# Sequence changes in a minibinder against the RNA polymerase omega subunit

The target is the omega subunit of bacterial DNA-directed RNA polymerase.

Target sequence: MRLEKIAAKALENVGFDRYLLSIAVAKRANELATGKEPLVEVDVKKYKYTDIALMEIAEGKLKIEVEKES

Starting binder sequence: MTVRVRYRRKYKRLLYRVVKLLKKGKDPESVIAKVLKEFPDDPDALNFLYALRHMLADQGNEEIAEKAEKVIDKLIKKIKKKAQ

All structures and binding outcomes described here are computed predictions; none has been measured.

## T2V

The first variant replaces Thr2, in the binder's first strand, with valine, and predicted binding is unchanged. Thr2 packs against the target's Glu65, and Val2 does the same. Exchanging a small polar side chain for a similarly sized nonpolar one probably matters little where the only neighbour is this one charged residue. The best design so far keeps Thr2.

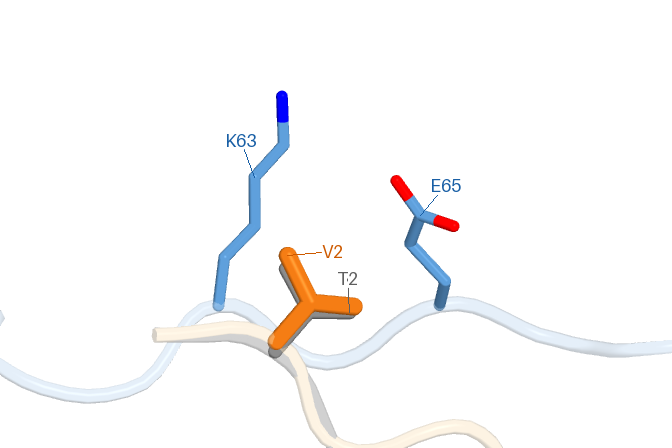
Close-up of T2V, with the old side chain in gray, the new one in orange and the target's Lys63 and Glu65 in blue. Throughout, dashed lines are the polar contacts of just the one model drawn; the discussion ignores those that don't recur across predictions.

## V5W

Replacing Val5, in the same strand, with tryptophan is predicted to destabilize the complex severely. Val5 packs on the target's Ile23, Ala24, Lys27 and Val66, while its backbone pairs with Glu65 and Glu67. The model gives no reliable placement for Trp5, so its new contacts cannot be read. The likely problem is size: the indole is much bulkier than the valine it replaces. Val5 stays.

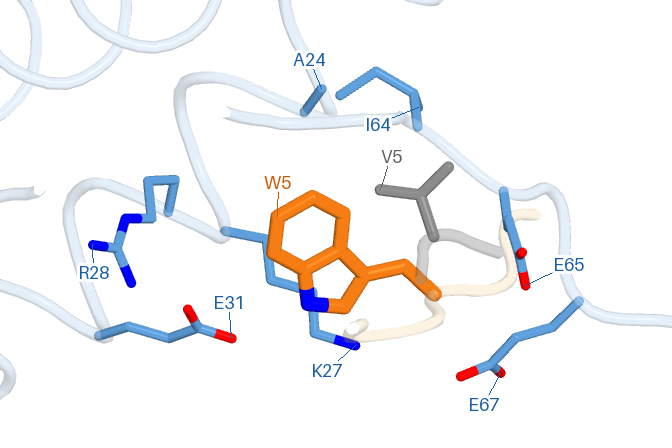
Close-up of V5W, the variant laid onto the earlier design's pose, with target residues Ala24, Lys27, Arg28, Glu31, Ile64, Glu65 and Glu67.

## A51Y and M55Y

This variant puts tyrosine at two positions in the binder's third helix, and predicted affinity decreases. In the best design so far, Ala51 packs on the target's Ser22 and Ile23, and Met55 on Arg18. Neither tyrosine is placed with confidence. Two larger side chains may crowd this helix, but the pair cannot show which replacement does the harm. Neither is carried forward.

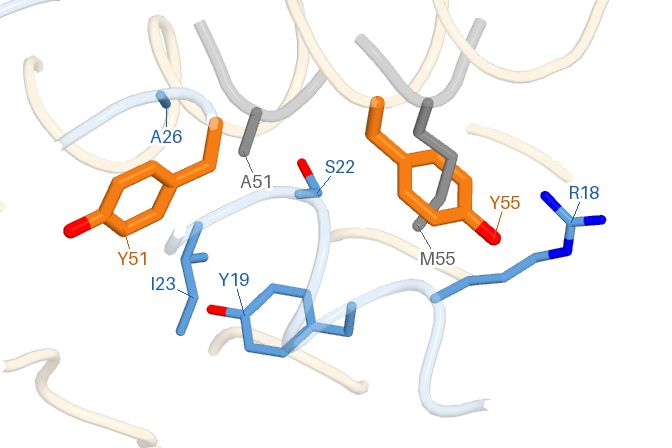
Close-up of A51Y and M55Y, with target residues Arg18, Tyr19, Ser22, Ile23 and Ala26.

## N47Y

Replacing Asn47, also in the third helix, with tyrosine leaves the modelled interaction about as strong as before. Asn47 has only marginal contact with the target's Ile23, whereas Tyr47 packs on Lys27. The added contact brings no predicted gain, perhaps because Lys27 is a charged and flexible partner. Asn47 is retained.

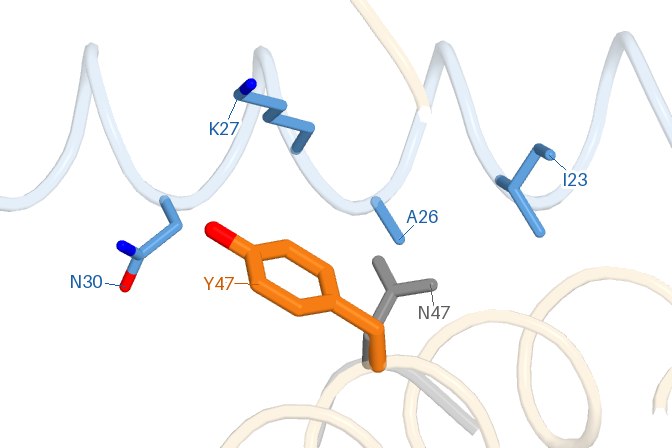
Close-up of N47Y, with target residues Ile23, Ala26, Lys27 and Asn30.

## R4N and D58E

With Arg4 in the first strand changed to asparagine and Asp58 in the third helix to glutamate, predicted binding is unchanged. Arg4 forms a salt bridge with the target's Glu65; uncharged Asn4 cannot, though it still packs on Glu67 and its backbone still hydrogen-bonds to Lys27. Asp58 forms a salt bridge with the target's Arg18, which Glu58 hardly reaches despite carrying the same charge. The contacts alone would suggest a loss, so they do not explain the result. Both original residues stay.

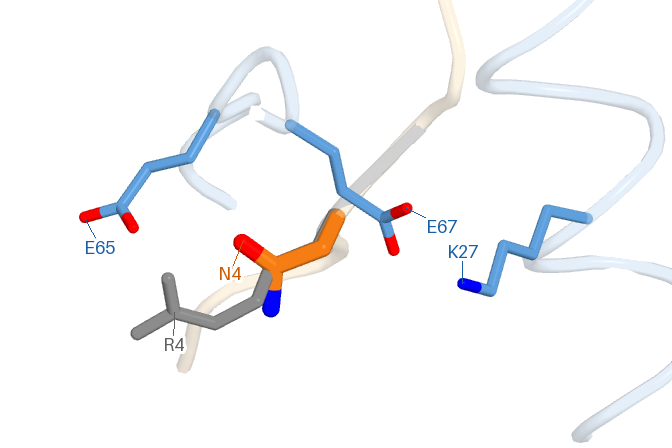
Close-up of R4N, with target residues Lys27, Glu65 and Glu67.

## V3I and R8Y

Val3 in the first strand becomes isoleucine and Arg8 in the first helix becomes tyrosine; together they are predicted to stabilize the complex. Ile3 keeps the strand's backbone pairing with the target's Lys63 and Glu65 and adds packing on Arg28, though it loses contact with Ile64.

The change at position 8 is larger. Arg8 forms a salt bridge with the target's Glu69. Tyr8 gives that up, hydrogen-bonds to Asp17 and packs on Leu20, Ile23 and Val66. An aromatic side chain plausibly suits these nonpolar neighbours better than a charged one, but the pair does not separate the two contributions. Both replacements are carried forward.

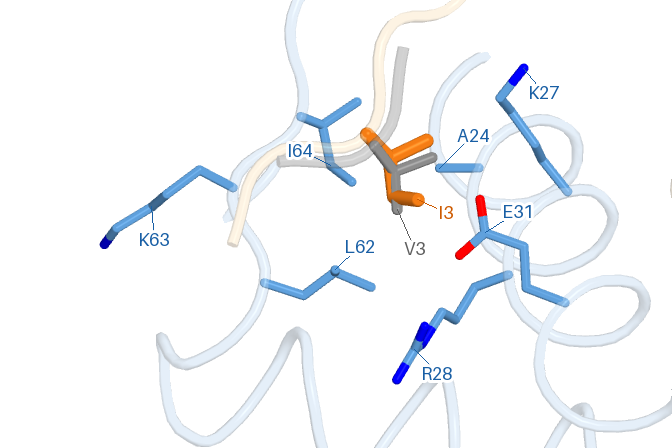
Close-up of V3I, with target residues Ala24, Lys27, Arg28, Glu31, Leu62, Lys63 and Ile64.

## Y8F and A51I

Replacing Tyr8 with phenylalanine and Ala51 with isoleucine is expected to hurt binding badly. Phe8 keeps only packing on the target's Glu69, losing the hydrogen bond to Asp17 and the contacts with Leu20, Ile23 and Val66. Ile51 still packs on Ile23 but no longer on Ser22. Phenylalanine lacks tyrosine's hydroxyl, which may explain part of the loss; the share due to Ile51 is not isolated here. The best design so far keeps Tyr8 and Ala51.

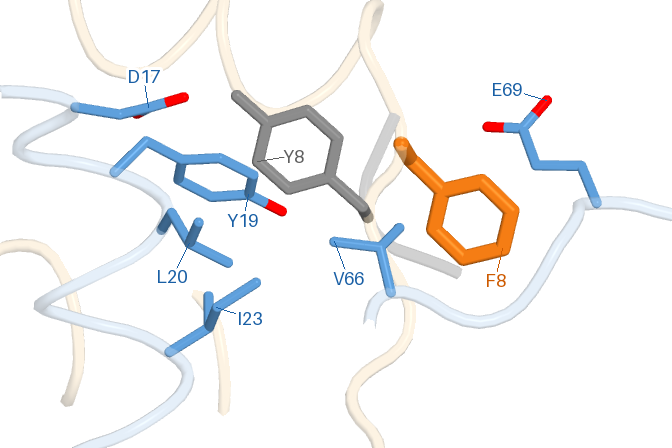
Close-up of Y8F, with target residues Asp17, Tyr19, Leu20, Ile23, Val66 and Glu69.

## I3G and K12F

Ile3 becomes glycine in the strand and Lys12 becomes phenylalanine in the first helix, and the modelled interaction gets far weaker. Ile3 packs on the target's Lys27, Arg28 and Leu62; Lys12 packs on Tyr19. Neither new residue has a dependable modelled position. Glycine has no side chain to replace isoleucine's packing, a probable cost, although the effect of Phe12 remains unknown. Both replacements are dropped.

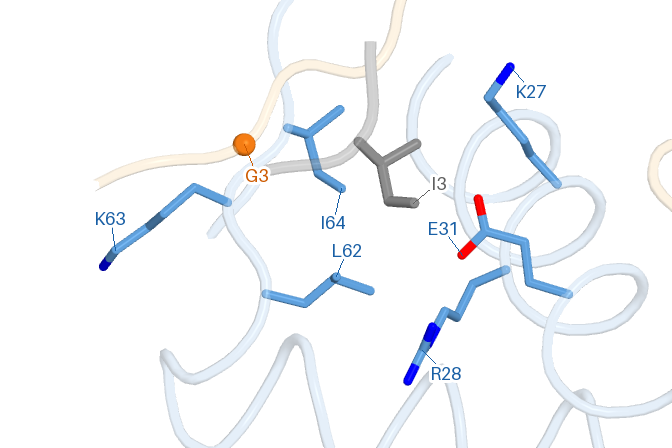
Close-up of I3G, the variant laid onto the earlier design's pose, with target residues Lys27, Arg28, Glu31, Leu62, Lys63 and Ile64.

## Y8F

Here phenylalanine replaces Tyr8 alone, and predicted affinity decreases. Again Phe8 packs only on the target's Glu69, without tyrosine's hydrogen bond to Asp17 or its packing on Leu20, Ile23 and Val66. The neighbouring Tyr7 picks up a hydrogen bond to Asp17, but this does not restore the prediction. Since the two side chains differ only by a hydroxyl, that polar group appears to matter. Tyr8 remains.

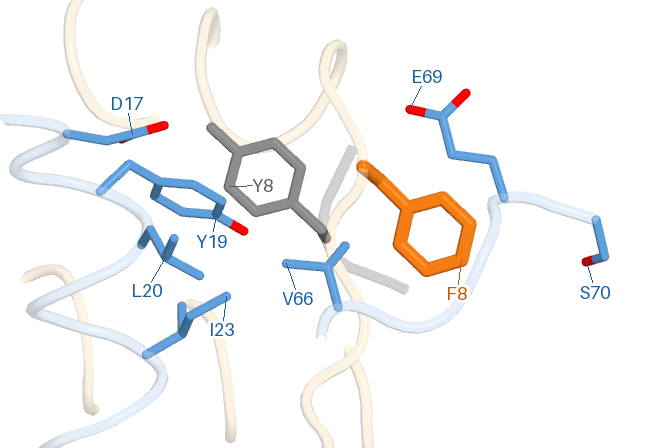
Close-up of Y8F, with target residues Asp17, Tyr19, Leu20, Ile23, Val66, Glu69 and Ser70.

## M55F

Phenylalanine in place of Met55, in the third helix, improves predicted binding. Met55 now packs on the target's Tyr19 and Ser22; Phe55 keeps both contacts, adds Arg18, and its backbone hydrogen-bonds to Ser22. The gain comes even though nearby Ala51 loses its packing on Ser22 and Ile23. An aromatic ring probably suits the neighbouring Tyr19 and Arg18. Phe55 joins the best design so far.

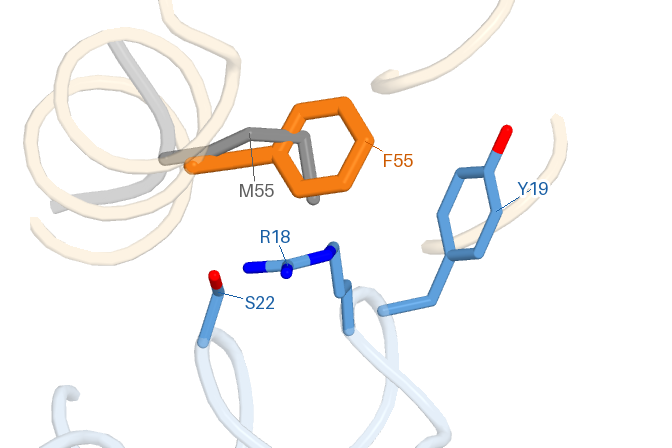
Close-up of M55F, with target residues Arg18, Tyr19 and Ser22.

## V5T and N47Y

Val5 becomes threonine and Asn47 becomes tyrosine, and the complex is predicted to be less stable. Val5 packs on the target's Leu20, Ile23 and Ala24. Thr5 loses those contacts and its strand pairing with Glu65 and Glu67; its side chain instead hydrogen-bonds to the backbone of Glu67. Tyr47 gains packing and a hydrogen bond at Asn30. A polar side chain is probably a poor match for the nonpolar neighbours of position 5, though the pair leaves the cause unproven. Val5 and Asn47 are kept.

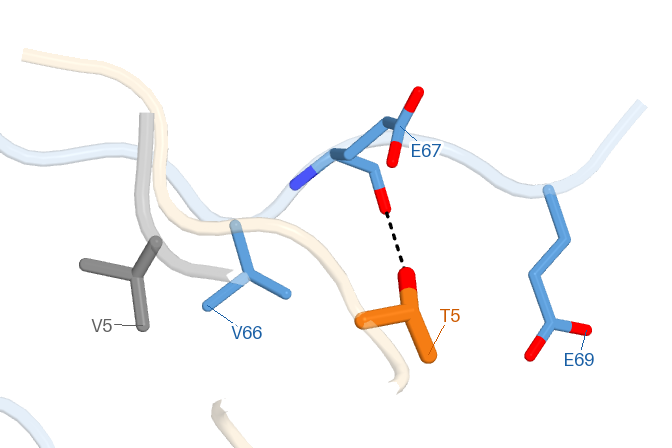
Close-up of V5T, the old binder laid onto the new pose, with target residues Val66, Glu67 and Glu69.

## Y8M and F55T

With methionine at position 8 and threonine at position 55, predicted binding is greatly reduced. Met8 loses tyrosine's contacts and only grazes the target's Tyr19. Thr55 has slight contact with Ser22, where Phe55 also packs on Arg18 and Tyr19. Both replacements remove an aromatic ring, a plausible cause of the drop, but their separate costs are unknown. Tyr8 and Phe55 stay.

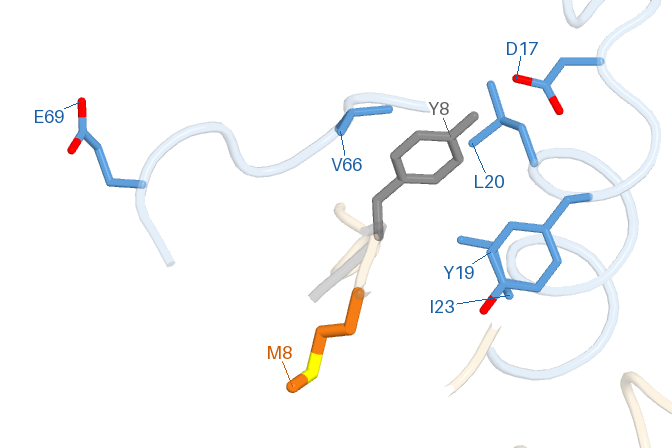
Close-up of Y8M, with target residues Asp17, Tyr19, Leu20, Ile23, Val66 and Glu69.

## R6F and R53K

Changing Arg6, in the loop after the strand, to phenylalanine and Arg53, in the third helix, to lysine is expected to hurt. Phe6 still packs on the target's Glu67 but cannot form arginine's salt bridge with it. Arg53 lies near the target's Lys48, a like charge, and Lys53 makes no lasting contact. Losing the charge pairing at position 6 may contribute, even though Arg4 gains a salt bridge with Glu67. Neither replacement is adopted.

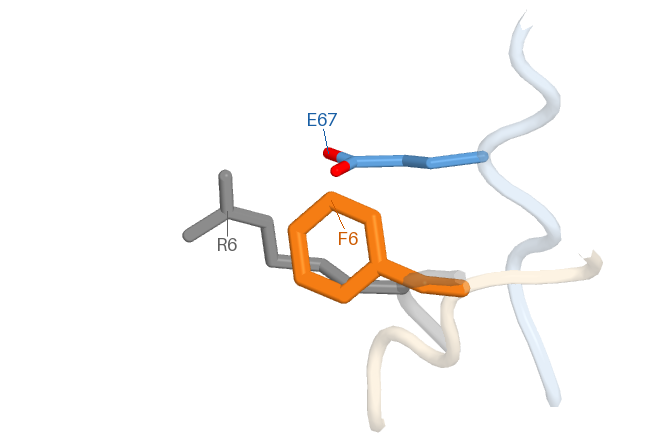
Close-up of R6F, with the target residue Glu67.

## L15I and F55W

Leu15 in the first helix becomes isoleucine and Phe55 becomes tryptophan, and predicted affinity falls sharply. Leu15 packs on the target's Tyr19 and Ile23, and Phe55 on Arg18, Tyr19 and Ser22. Neither replacement settles into a trustworthy modelled position. Tryptophan's greater size may be a problem, but the change at Leu15 could also contribute. Both original residues remain.

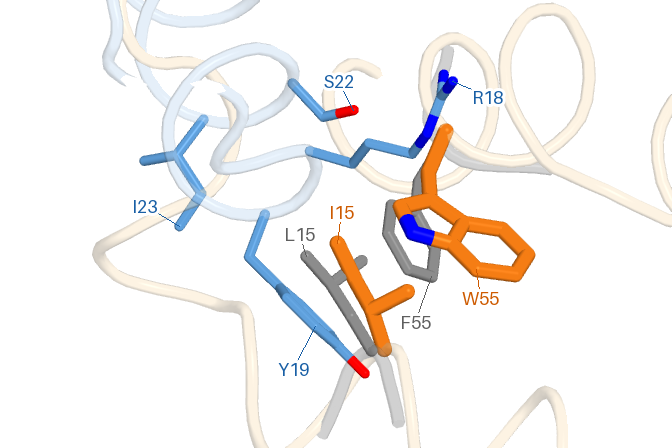
Close-up of F55W and L15I, the variant laid onto the earlier design's pose, with target residues Arg18, Tyr19, Ser22 and Ile23.

## H54F

Replacing His54, in the third helix, with phenylalanine is predicted to stabilize the complex. His54 packs on the target's Leu21, Ser22 and Val25 and hydrogen-bonds to Ser22. Phe54 loses that hydrogen bond but keeps the packing and extends it to Thr50 and Leu54. The wider nonpolar contact probably outweighs the lost polar one. Phe54 is carried forward.

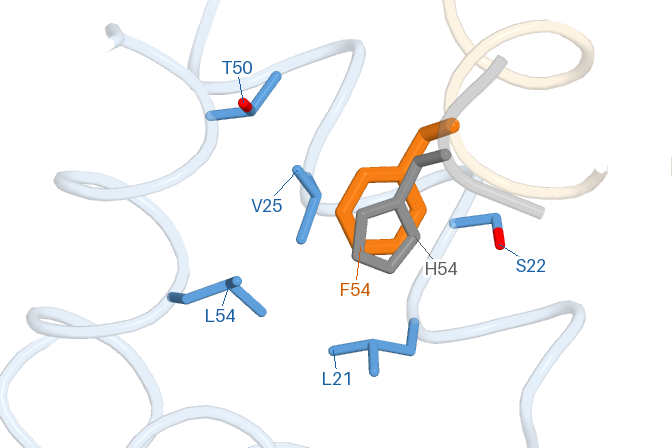
Close-up of H54F, with target residues Leu21, Ser22, Val25, Thr50 and Leu54.

## F55D

Aspartate in place of Phe55 makes the modelled interaction much weaker. Asp55 forms a salt bridge with the target's Arg18 but gives up phenylalanine's packing on Tyr19 and Ser22. One new charge pair apparently does not compensate for the lost aromatic side chain. Phe55 is retained.

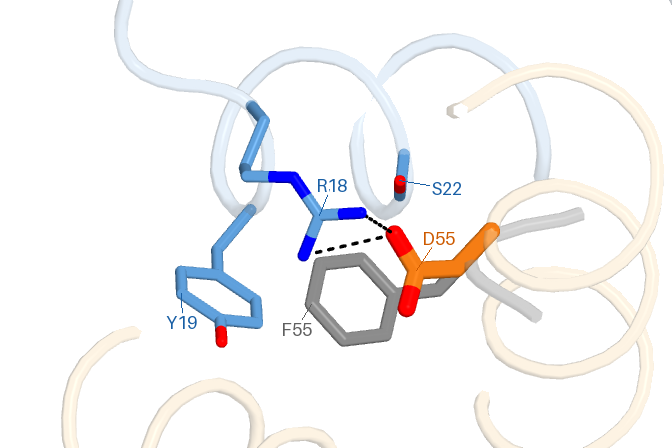
Close-up of F55D, with target residues Arg18, Tyr19 and Ser22.

## P43Q

Glutamine in place of Pro43, in the third helix, leaves predicted binding unchanged. Pro43 has no lasting contact with the target, and Gln43 only brushes Asn30. So peripheral a position probably has little influence on the interface. Pro43 stays.

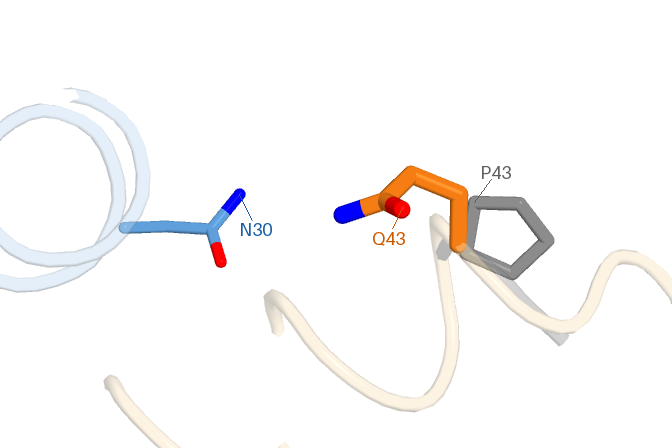
Close-up of P43Q, with the target residue Asn30.

## Y7L and Y11M

Tyr7 in the loop becomes leucine and Tyr11 in the first helix becomes methionine, and predicted binding is improved. The edited positions show almost no difference: residue 7 touches the target's Glu69 only lightly before and after, and residue 11 packs on Ile23 in both cases. Elsewhere, Ile3 gains packing on Ile64, and the side chain of Asn47 hydrogen-bonds to the backbone of Ile23. These shifts accompany the gain but do not clearly explain it, and the pair does not apportion credit. Both replacements are carried forward.

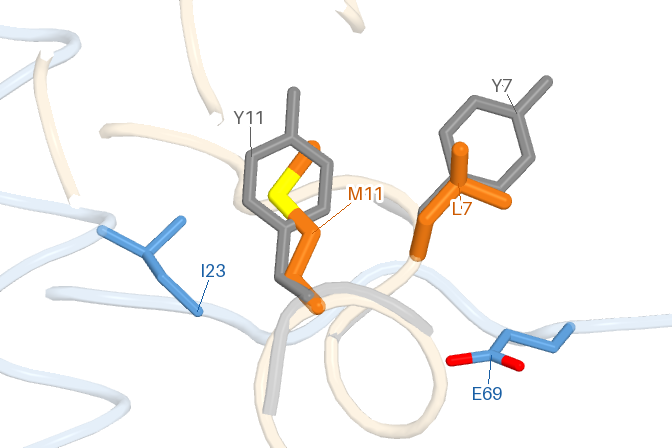
Close-up of Y11M and Y7L, with target residues Ile23 and Glu69.

## The final design

The overall best design combines V3I, Y7L, R8Y, Y11M, H54F and M55F. Its predicted binding is far better than that of the starting design, and its interface is modelled with confidence.

Final binder sequence: MTIRVRLYRKMKRLLYRVVKLLKKGKDPESVIAKVLKEFPDDPDALNFLYALRFFLADQGNEEIAEKAEKVIDKLIKKIKKKAQ

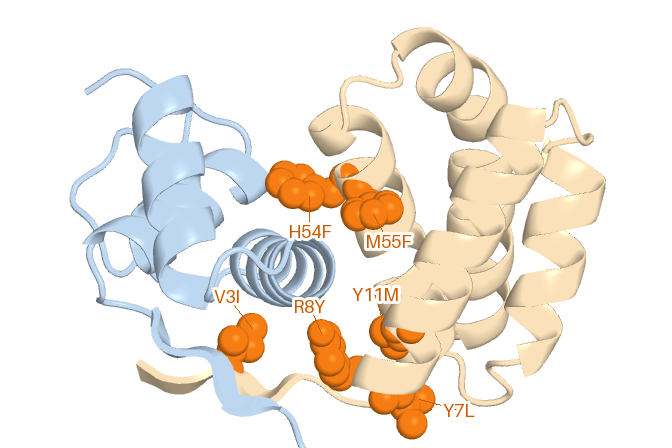
The whole final complex, with the target in pale blue, the binder in pale orange and the side chains that differ from the start as orange spheres.

## What this target wants from a binder

The predictions favor a first strand that pairs with the target's Lys61 to Glu67 edge and carries compact nonpolar side chains. Valine is the best-supported choice at position 5: tryptophan alone is strongly unfavorable, and threonine does worse in a pair. Isoleucine at position 3 belongs to a favorable pair, while glycine there appears in a very unfavorable one.

On the first helix, position 8 favors tyrosine, which combines packing on Leu20 and Val66 with a hydrogen bond to Asp17. Removing only its hydroxyl lowers predicted binding.

On the third helix, phenylalanine is favored at both 54 and 55. Position 54 faces Val25, Thr50 and Leu54; position 55 faces Arg18, Tyr19 and Ser22. At 55, aspartate is clearly unfavorable despite its salt bridge, and tyrosine, threonine and tryptophan all occur in losing pairs. Alanine is the safer choice at 51, since both larger replacements tried there also belong to losing pairs.

Charge seems secondary at some sites: weakening the salt bridges of Arg4 and Asp58 together changes nothing in the prediction. Arg6 deserves more caution, because its loss coincides with weaker predicted binding. Positions 2, 43 and 47 tolerate the single replacements tried, so they offer little leverage. Overall, the predictions favor fitting nonpolar and aromatic side chains to the target's 18–25 helix, and advise against oversized residues in the strand or trading packing for a lone charge.